# Mutating a nanobody against a bacterial repeat domain-containing protein

The target, a bacterial repeat domain-containing protein: MVLAALLVIVASAACDNGPMEAGERGHDESGEESNASLTKTDVFDQTRGGARLILRWNETEQAFVGTAENVTSGVIRRVRVEVHLSNGTELGPTTPTDLASGESMPVRLDARGQVFDRWSAHAEVG

The starting nanobody, numbered sequentially: EVQLVESGGGLVQAGGSLRLSCVASGIIKSMDVMAWYRQPPGNERDWVATITRSSTSYADSVKGRFTVSRDNAKNTLYLQMNSLEPEDTATYYCWDLFEDIWGQGTLVTVSS

This is the structural model for those sequences.
């Protein structure tokens, strides 16, 4: 995939469901995307395991918002999303959710009170 | 510069219908992901519906009653609201993910 440039260009809708929020306790670095390279004006747009995650920082909501979409012809099981902040905080994972072909779900990860300037995102399946 | 303008709000009796429009003006790079939000009086802004190129999704509270759609030739996003309830009273906003912009909102008041 063409890397950060593609991610910067794509914007997404703000979407949030209560089931998609995850209350993560504070945590040490657990080996996820420690390279928080996106700025607050960038859009993450990548497909992993057939799930296309589009996510951005929404200043009004103080949250990362977007969608995860199944772009395959089959069911994708246990789609879940994490965000890693430059301050070392991990947000998520969202509640694992199955997506039928062509189905999407809203993604919202609250970051109210967090101080950061960079971030990265990660969609997992299975 | 891109601007979003919502319209179609007003006063309606419970059980009634309204269709909201969100027109994007200016030079638009993409309307690939758009959303509707609403802010009830004295409350936080809540997500209502999202439309992508290939899918739509809805908050549980509006499923089966609201339908989001768009007309890309007119740069317009719609929200068809049926079977309105007093709890649907709110200012409705559209949001464009790509531009990270909000409209100024349109007020919907549902009276019993």
């Amino acid at each position: 995939m063409v890397l950060a440039a593609l991610l910067v260009i794509v914007a997404s809708a703000a979407c949030d469901n209560g089931p998609m929020e995850a209350g993560e306790r504070g945590h040490d670095e657990s080996g996820e995307e420690s390279n928080a390279s996106l700025t607050k004006t960038d859009v993450f747009d990548q497909t992993r395991g057939g799930a296309r995650l589009i996510l951005r920082w929404n200043e009004t909501e103080q949250a990362f918002v977007g969608t995860a979409e199944n772009v395959t012809s089959g069911v994708i099981r246990r789609v879940r999303v994490e965000v890693h902040l430059s301050n070392g905080t991990e947000l998520g994972p969202t509640t694992p959710t199955d997506l039928a072909s062509g189905e999407s779900m809203p993604v919202r990860l609250d970051a109210r009170g967090q101080v950061f300037d960079r971030w990265s995102a990660h969609a997992e399946v299975g | 510069e891109v601007q979003l303008v919502e319209s179609g709000g007003g006063l309606v009796q419970a059980g009634g219908s309204l269709r909201l429009s969100c027109v994007a003006s200016g030079i638009i790079k993409s309307m690939d992901v758009m959303a509707w939000y609403r802010q009830p009086p004295g409350n936080e802004r809540d997500w209502v519906a999202t439309i992508t190129r290939s899918s739509t999704s809805y908050a549980d509270s509006v499923k089966g009653r609201f339908t989001v759609s768009r007309d890309n030739a007119k740069n317009t996003l719609y929200l068809q609201m049926n079977s309105l309830e007093p709890e649907d009273t709110a200012t409705y906003y559209c949001w464009d993910l790509f531009e990270d912009i909000w409209g100024q909102g349109t007020l919907v008041t549902v009276s019993s």

All structures and binding effects described here are computed, not measured.

## L97Y

The binder's Leu97, in CDR3, touches target Val43, Ile54 and Arg56, with a backbone hydrogen bond to Arg56. What does tyrosine do here?

It is predicted to destabilize the complex greatly. No reliable pose emerges, possibly because the ring is too bulky.

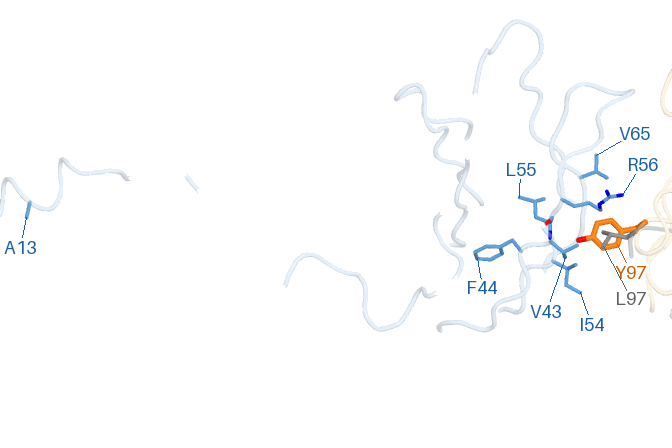
L97Y near target Val43, Ile54 and Arg56, with the old side chain gray, the new one orange and target residues blue. Throughout, dashed lines are the polar contacts of just the one model drawn; some don't hold up in repeat predictions, and the text doesn't count them.

## L97P + F98Y

Binder Leu97 and Phe98 both make backbone hydrogen bonds to target Arg56. What if they become proline and tyrosine?

The modelled interface deteriorates sharply, leaving no dependable pose. Proline may distort the loop, though neither mutation is tested alone.

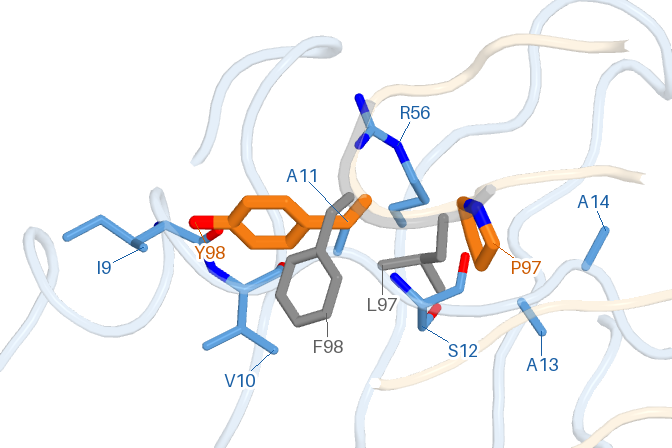
L97P + F98Y overlaid on the earlier pose, near target Arg56 and Ile9 through Ala14.

## S54T + F98R

Binder Ser54, in CDR2, hydrogen-bonds to target Glu69, while Phe98 offers only its backbone bond. How do threonine and arginine compare?

The pair is predicted to be helpful, and this variant becomes the incumbent. Both bonds persist, and Arg98 adds a salt bridge to target Asp45, despite the target's positive Arg52 nearby. That bridge is a plausible contributor, but the two mutations' effects cannot be separated.

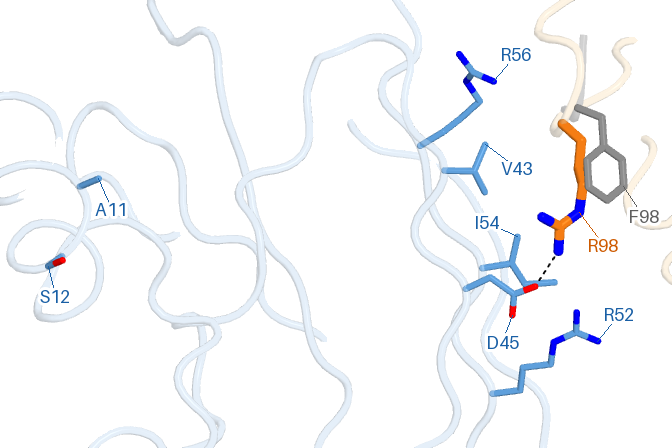
F98R with target Asp45, Arg52 and Arg56.

## S55D

Binder Ser55 hydrogen-bonds to target Ser104. What follows from putting aspartate at this CDR2 position?

The mutation is predicted to be very harmful. Asp55 bonds to Ser104 and its backbone and touches target Glu103, so lost contacts are no explanation. Repulsion between the two acids may be responsible.

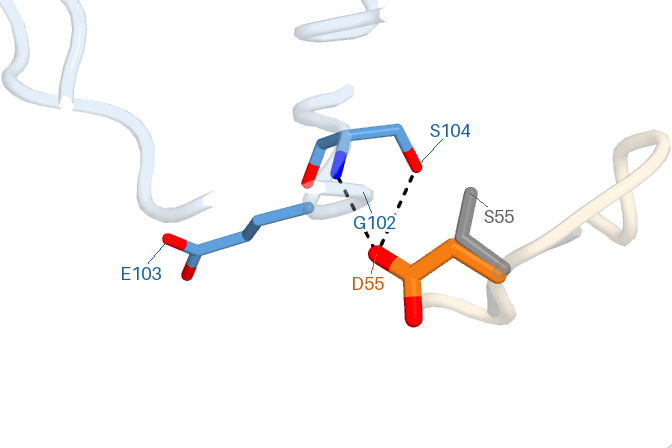
S55D beside target Gly102, Glu103 and Ser104.

## T56N

Binder Thr56, in CDR2, only grazes target Ser104. Does asparagine make a difference?

It is predicted to be harmless but is not adopted. Asn56 has no lasting target contact, suggesting a peripheral position, although binder Arg98 loses its packing against target Asp45.

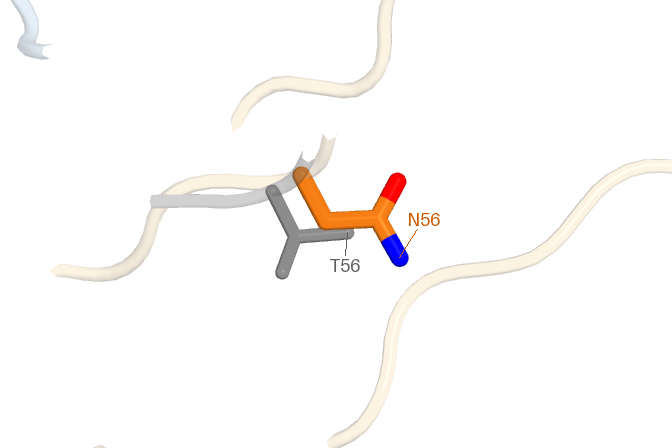
T56N, with no target residue close enough to draw.

## S57W

Binder Ser57, also in CDR2, brushes target Ser104 and Pro106. How does tryptophan fare?

The modelled interface improves greatly, and S57W joins the incumbent. Trp57 lies against target Thr67, Ser104, Met105 and Pro106. The pose shifts, bringing binder Val33, Tyr37 and Leu97 to target Thr67, Asn58 and Val65, respectively. The broad ring probably buries enough surface to outweigh losing the hydrogen bonds of binder Thr54 and Ser55 and the packing of framework Trp47.

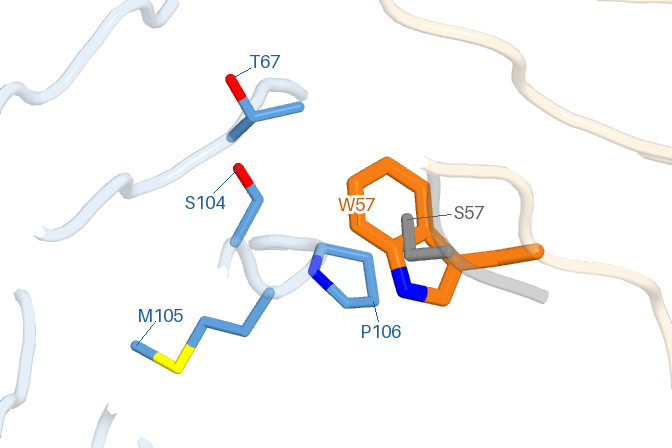
S57W with target Thr67, Ser104, Met105 and Pro106.

## L97M

Binder Leu97 now rests on target Arg56 and Val65. What happens with methionine?

The swap is predicted to destabilize the complex. In a shifted pose, Met97 keeps the Arg56 contacts but trades Val65 for target Ile54. Leucine's compact, branched shape may fit better.

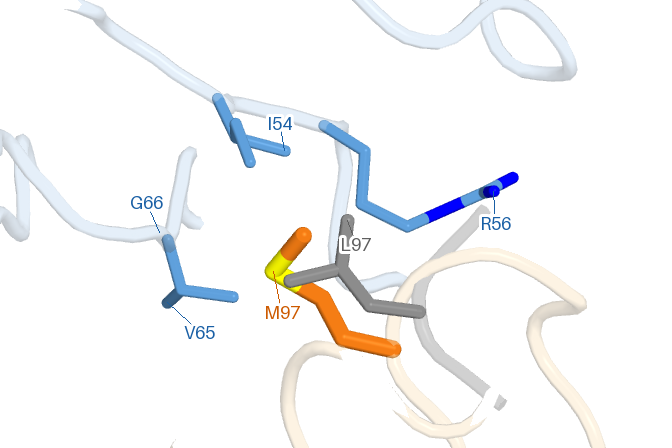
L97M among target Ile54, Arg56 and Val65.

## D100N

Binder Asp100, in CDR3, lies against target Arg56 and forms a salt bridge with it. What does neutral asparagine change?

The modelled interface holds about level, and the incumbent keeps aspartate. Asn100 retains the packing without the bridge, suggesting that the charge adds little.

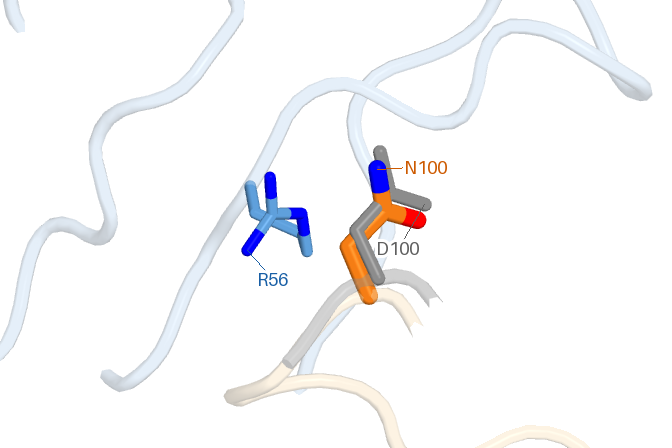
D100N beside target Arg56.

## W57N + R98A

Binder Trp57 covers target Thr67 and Ser104 through Pro106, while Arg98 pairs with target Asp45. What comes of asparagine and alanine?

Together they are predicted to be very harmful. The binder cannot be placed reliably, perhaps because the ring and the salt bridge disappear at once.

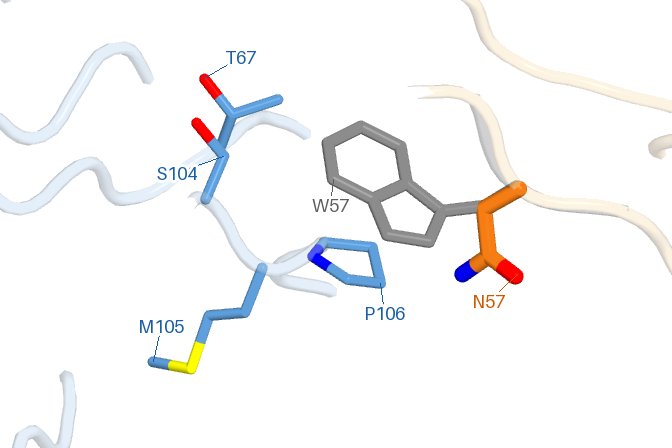
W57N overlaid on the earlier pose, with target Thr67, Ser104, Met105 and Pro106.

## L97F + D100I

Binder Leu97 and Asp100 both contact target Arg56. How do phenylalanine and isoleucine perform there?

A large destabilization is predicted, with no trustworthy pose. The result echoes L97Y and may reflect a poorly fitting ring, though Ile100 could also contribute.

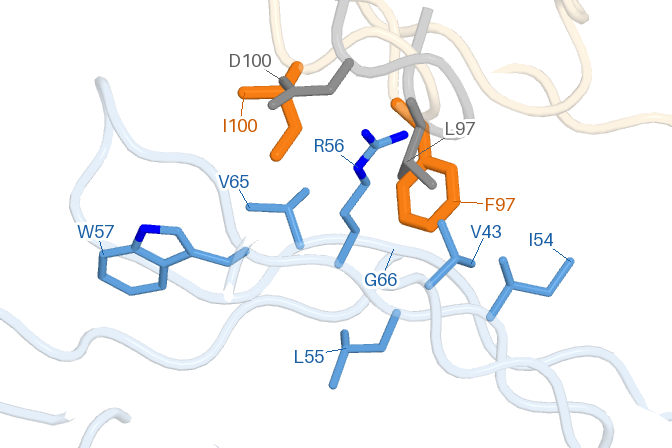
L97F + D100I near target Ile54, Arg56 and Val65.

## V33T + W95A

Binder Val33, in CDR1, touches target Thr67, and Trp95, in CDR3, meets target Arg56, Asn58 and Val65. What if they become threonine and alanine?

The modelled interface deteriorates severely. The binder adopts a different pose, where Thr33 only skims the target and Ala95 makes no consistent contact. Losing the large ring is a likely cause, but its effect is not isolated.

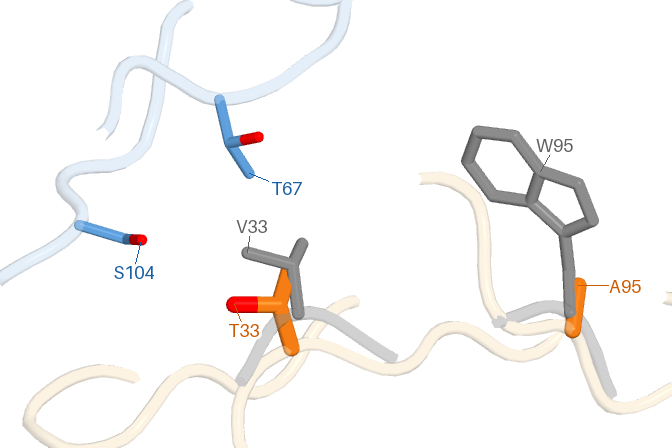
V33T + W95A near target Thr67 and Ser104, with the old binder overlaid on the new pose.

## T52Y

Binder Thr52, in CDR2, sits against target Thr67. What is the effect of tyrosine?

It is predicted to stabilize the complex and is carried forward. Tyr52 keeps that contact, reaches target Ile54 and Ser104, and hydrogen-bonds to target Glu69, which binder Arg53 now also touches. The ring seems to span the strand surface while delivering its hydroxyl to the acid.

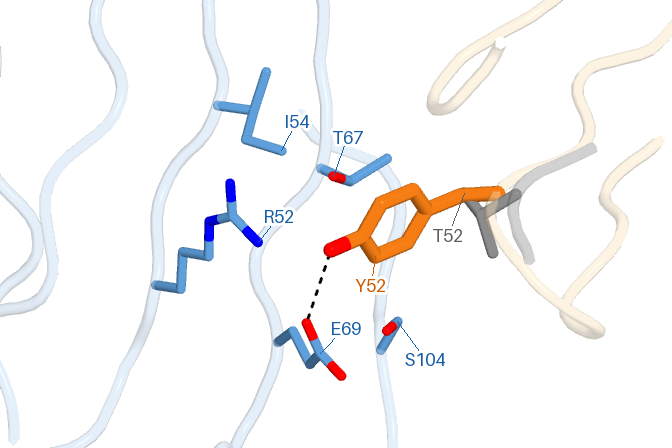
T52Y with target Ile54, Thr67, Glu69 and Ser104.

## Y52W

Binder Tyr52 contacts target Ile54, Thr67, Glu69 and Ser104. How does tryptophan compare?

It is predicted to be very harmful. In a different pose, Trp52 meets target Thr97, Met105 and Pro106 and bonds to the Ser104 backbone. The original site probably depends on tyrosine's size and hydroxyl.

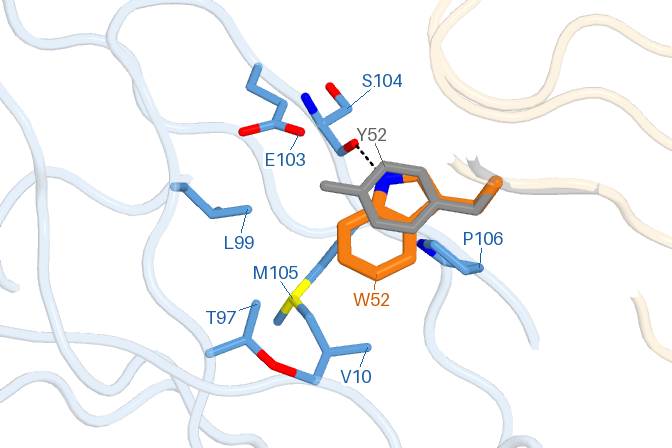
Y52W near target Thr97, Ser104, Met105 and Pro106, with the old binder overlaid on the new pose.

## V33Y + W57T

Binder Val33 now touches target Ile54 and Thr67, and Trp57 still covers the patch around target Met105. What do tyrosine and threonine bring?

The modelled interface deteriorates greatly. Tyr33 has no steady partner, and Thr57 keeps only target Pro106. Binder Ser55 regains its bond to target Ser104, but binder Arg53 approaches the like-charged target Arg52. Lost packing at either mutated position could explain the decline.

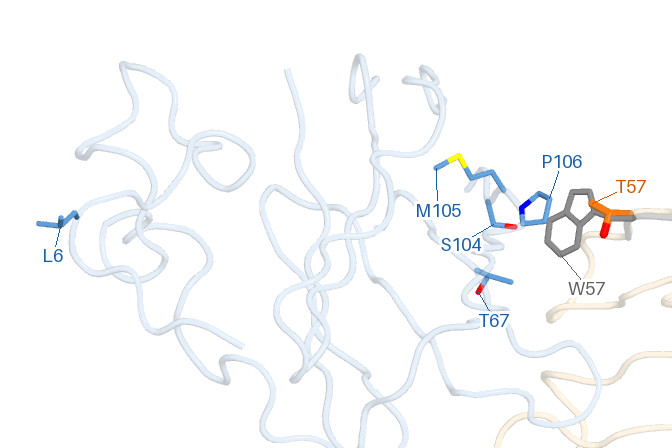
W57T with target Thr67, Ser104, Met105 and Pro106.

## V33M + E99W

Binder Val33 contacts target Ile54 and Thr67, whereas Glu99, in CDR3, hardly reaches target Arg56. What about methionine and tryptophan?

This variant is predicted to destabilize the complex severely. Crowding is possible, but without a reliable pose, contacts cannot show the cause.

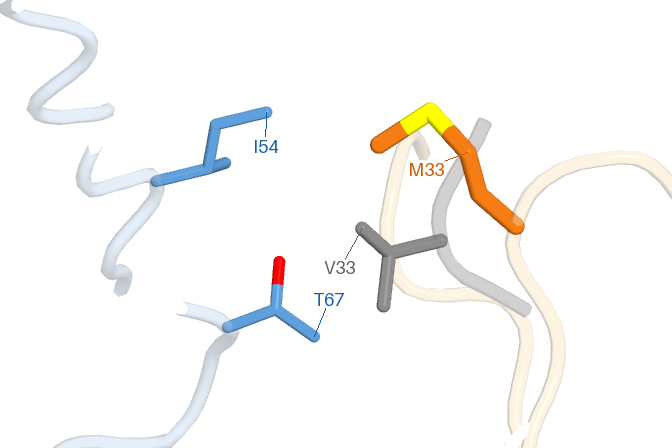
V33M beside target Ile54 and Thr67.

## L97H

Binder Leu97 lies against target Arg56 and Val65. How does histidine behave in its place?

The predicted harm is large. His97 keeps those contacts, adds target Ile54 and Leu55, and bonds to the Val65 backbone. However, the pose shifts and binder Val33 loses its packing. A polar ring may fit this greasy spot only at the expense of other contacts.

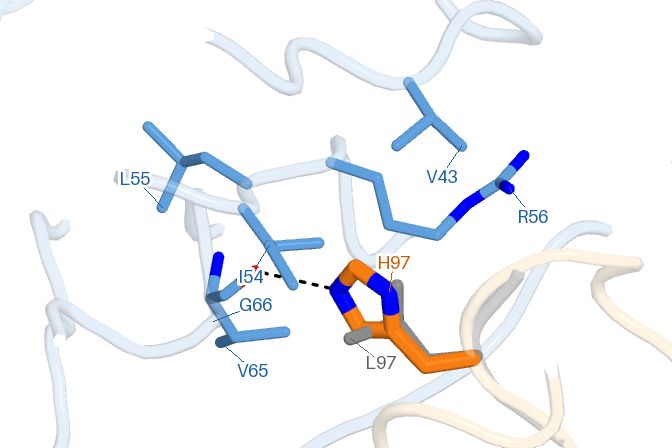
L97H near target Ile54, Leu55, Arg56 and Val65, with the old binder overlaid on the new pose.

## What does this target want from a binder?

The best design carries T52Y + S54T + S57W + F98R, and its modelled interface is confidently placed and greatly improved over the start: EVQLVESGGGLVQAGGSLRLSCVASGIIKSMDVMAWYRQPPGNERDWVATIYRTSTWYADSVKGRFTVSRDNAKNTLYLQMNSLEPEDTATYYCWDLREDIWGQGTLVTVSS

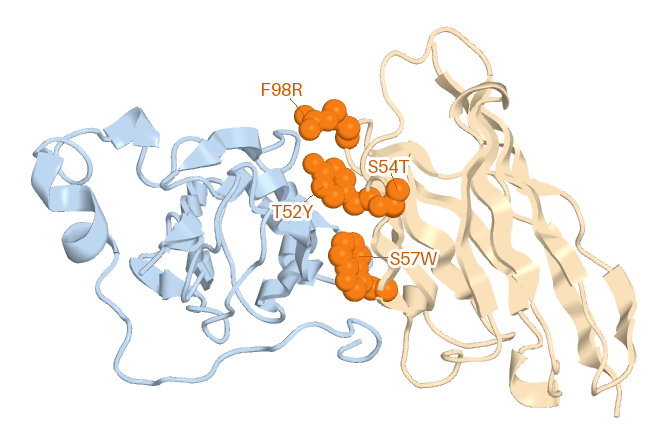
The final complex, with the target pale blue, the binder pale orange and side chains that differ from the start as orange spheres.

The predictions favor aromatic CDR2 side chains lying across the target's strands. Binder Trp57 covers target Thr67 and Ser104 through Pro106, while binder Tyr52 and Arg53 engage target Glu69 through a hydrogen bond and a salt bridge.

In CDR3, they favor keeping Trp95 and Leu97 against target Arg56 and Val65, with a positive Arg98 facing target Asp45. Compact Val33 in CDR1 adds packing, and framework Tyr37 hydrogen-bonds to target Asn58 and Glu61. Support for binder positions 33, 95 and 98 comes only from paired mutations, and Tyr37 is never varied. Binder positions 56 and 100 tolerate asparagine.

The predictions argue against replacing binder Leu97, especially with a ring, and against aspartate at 55 or tryptophan at 52. Paired mutations that enlarge Val33 or shrink Trp57 or Trp95 are also disfavored.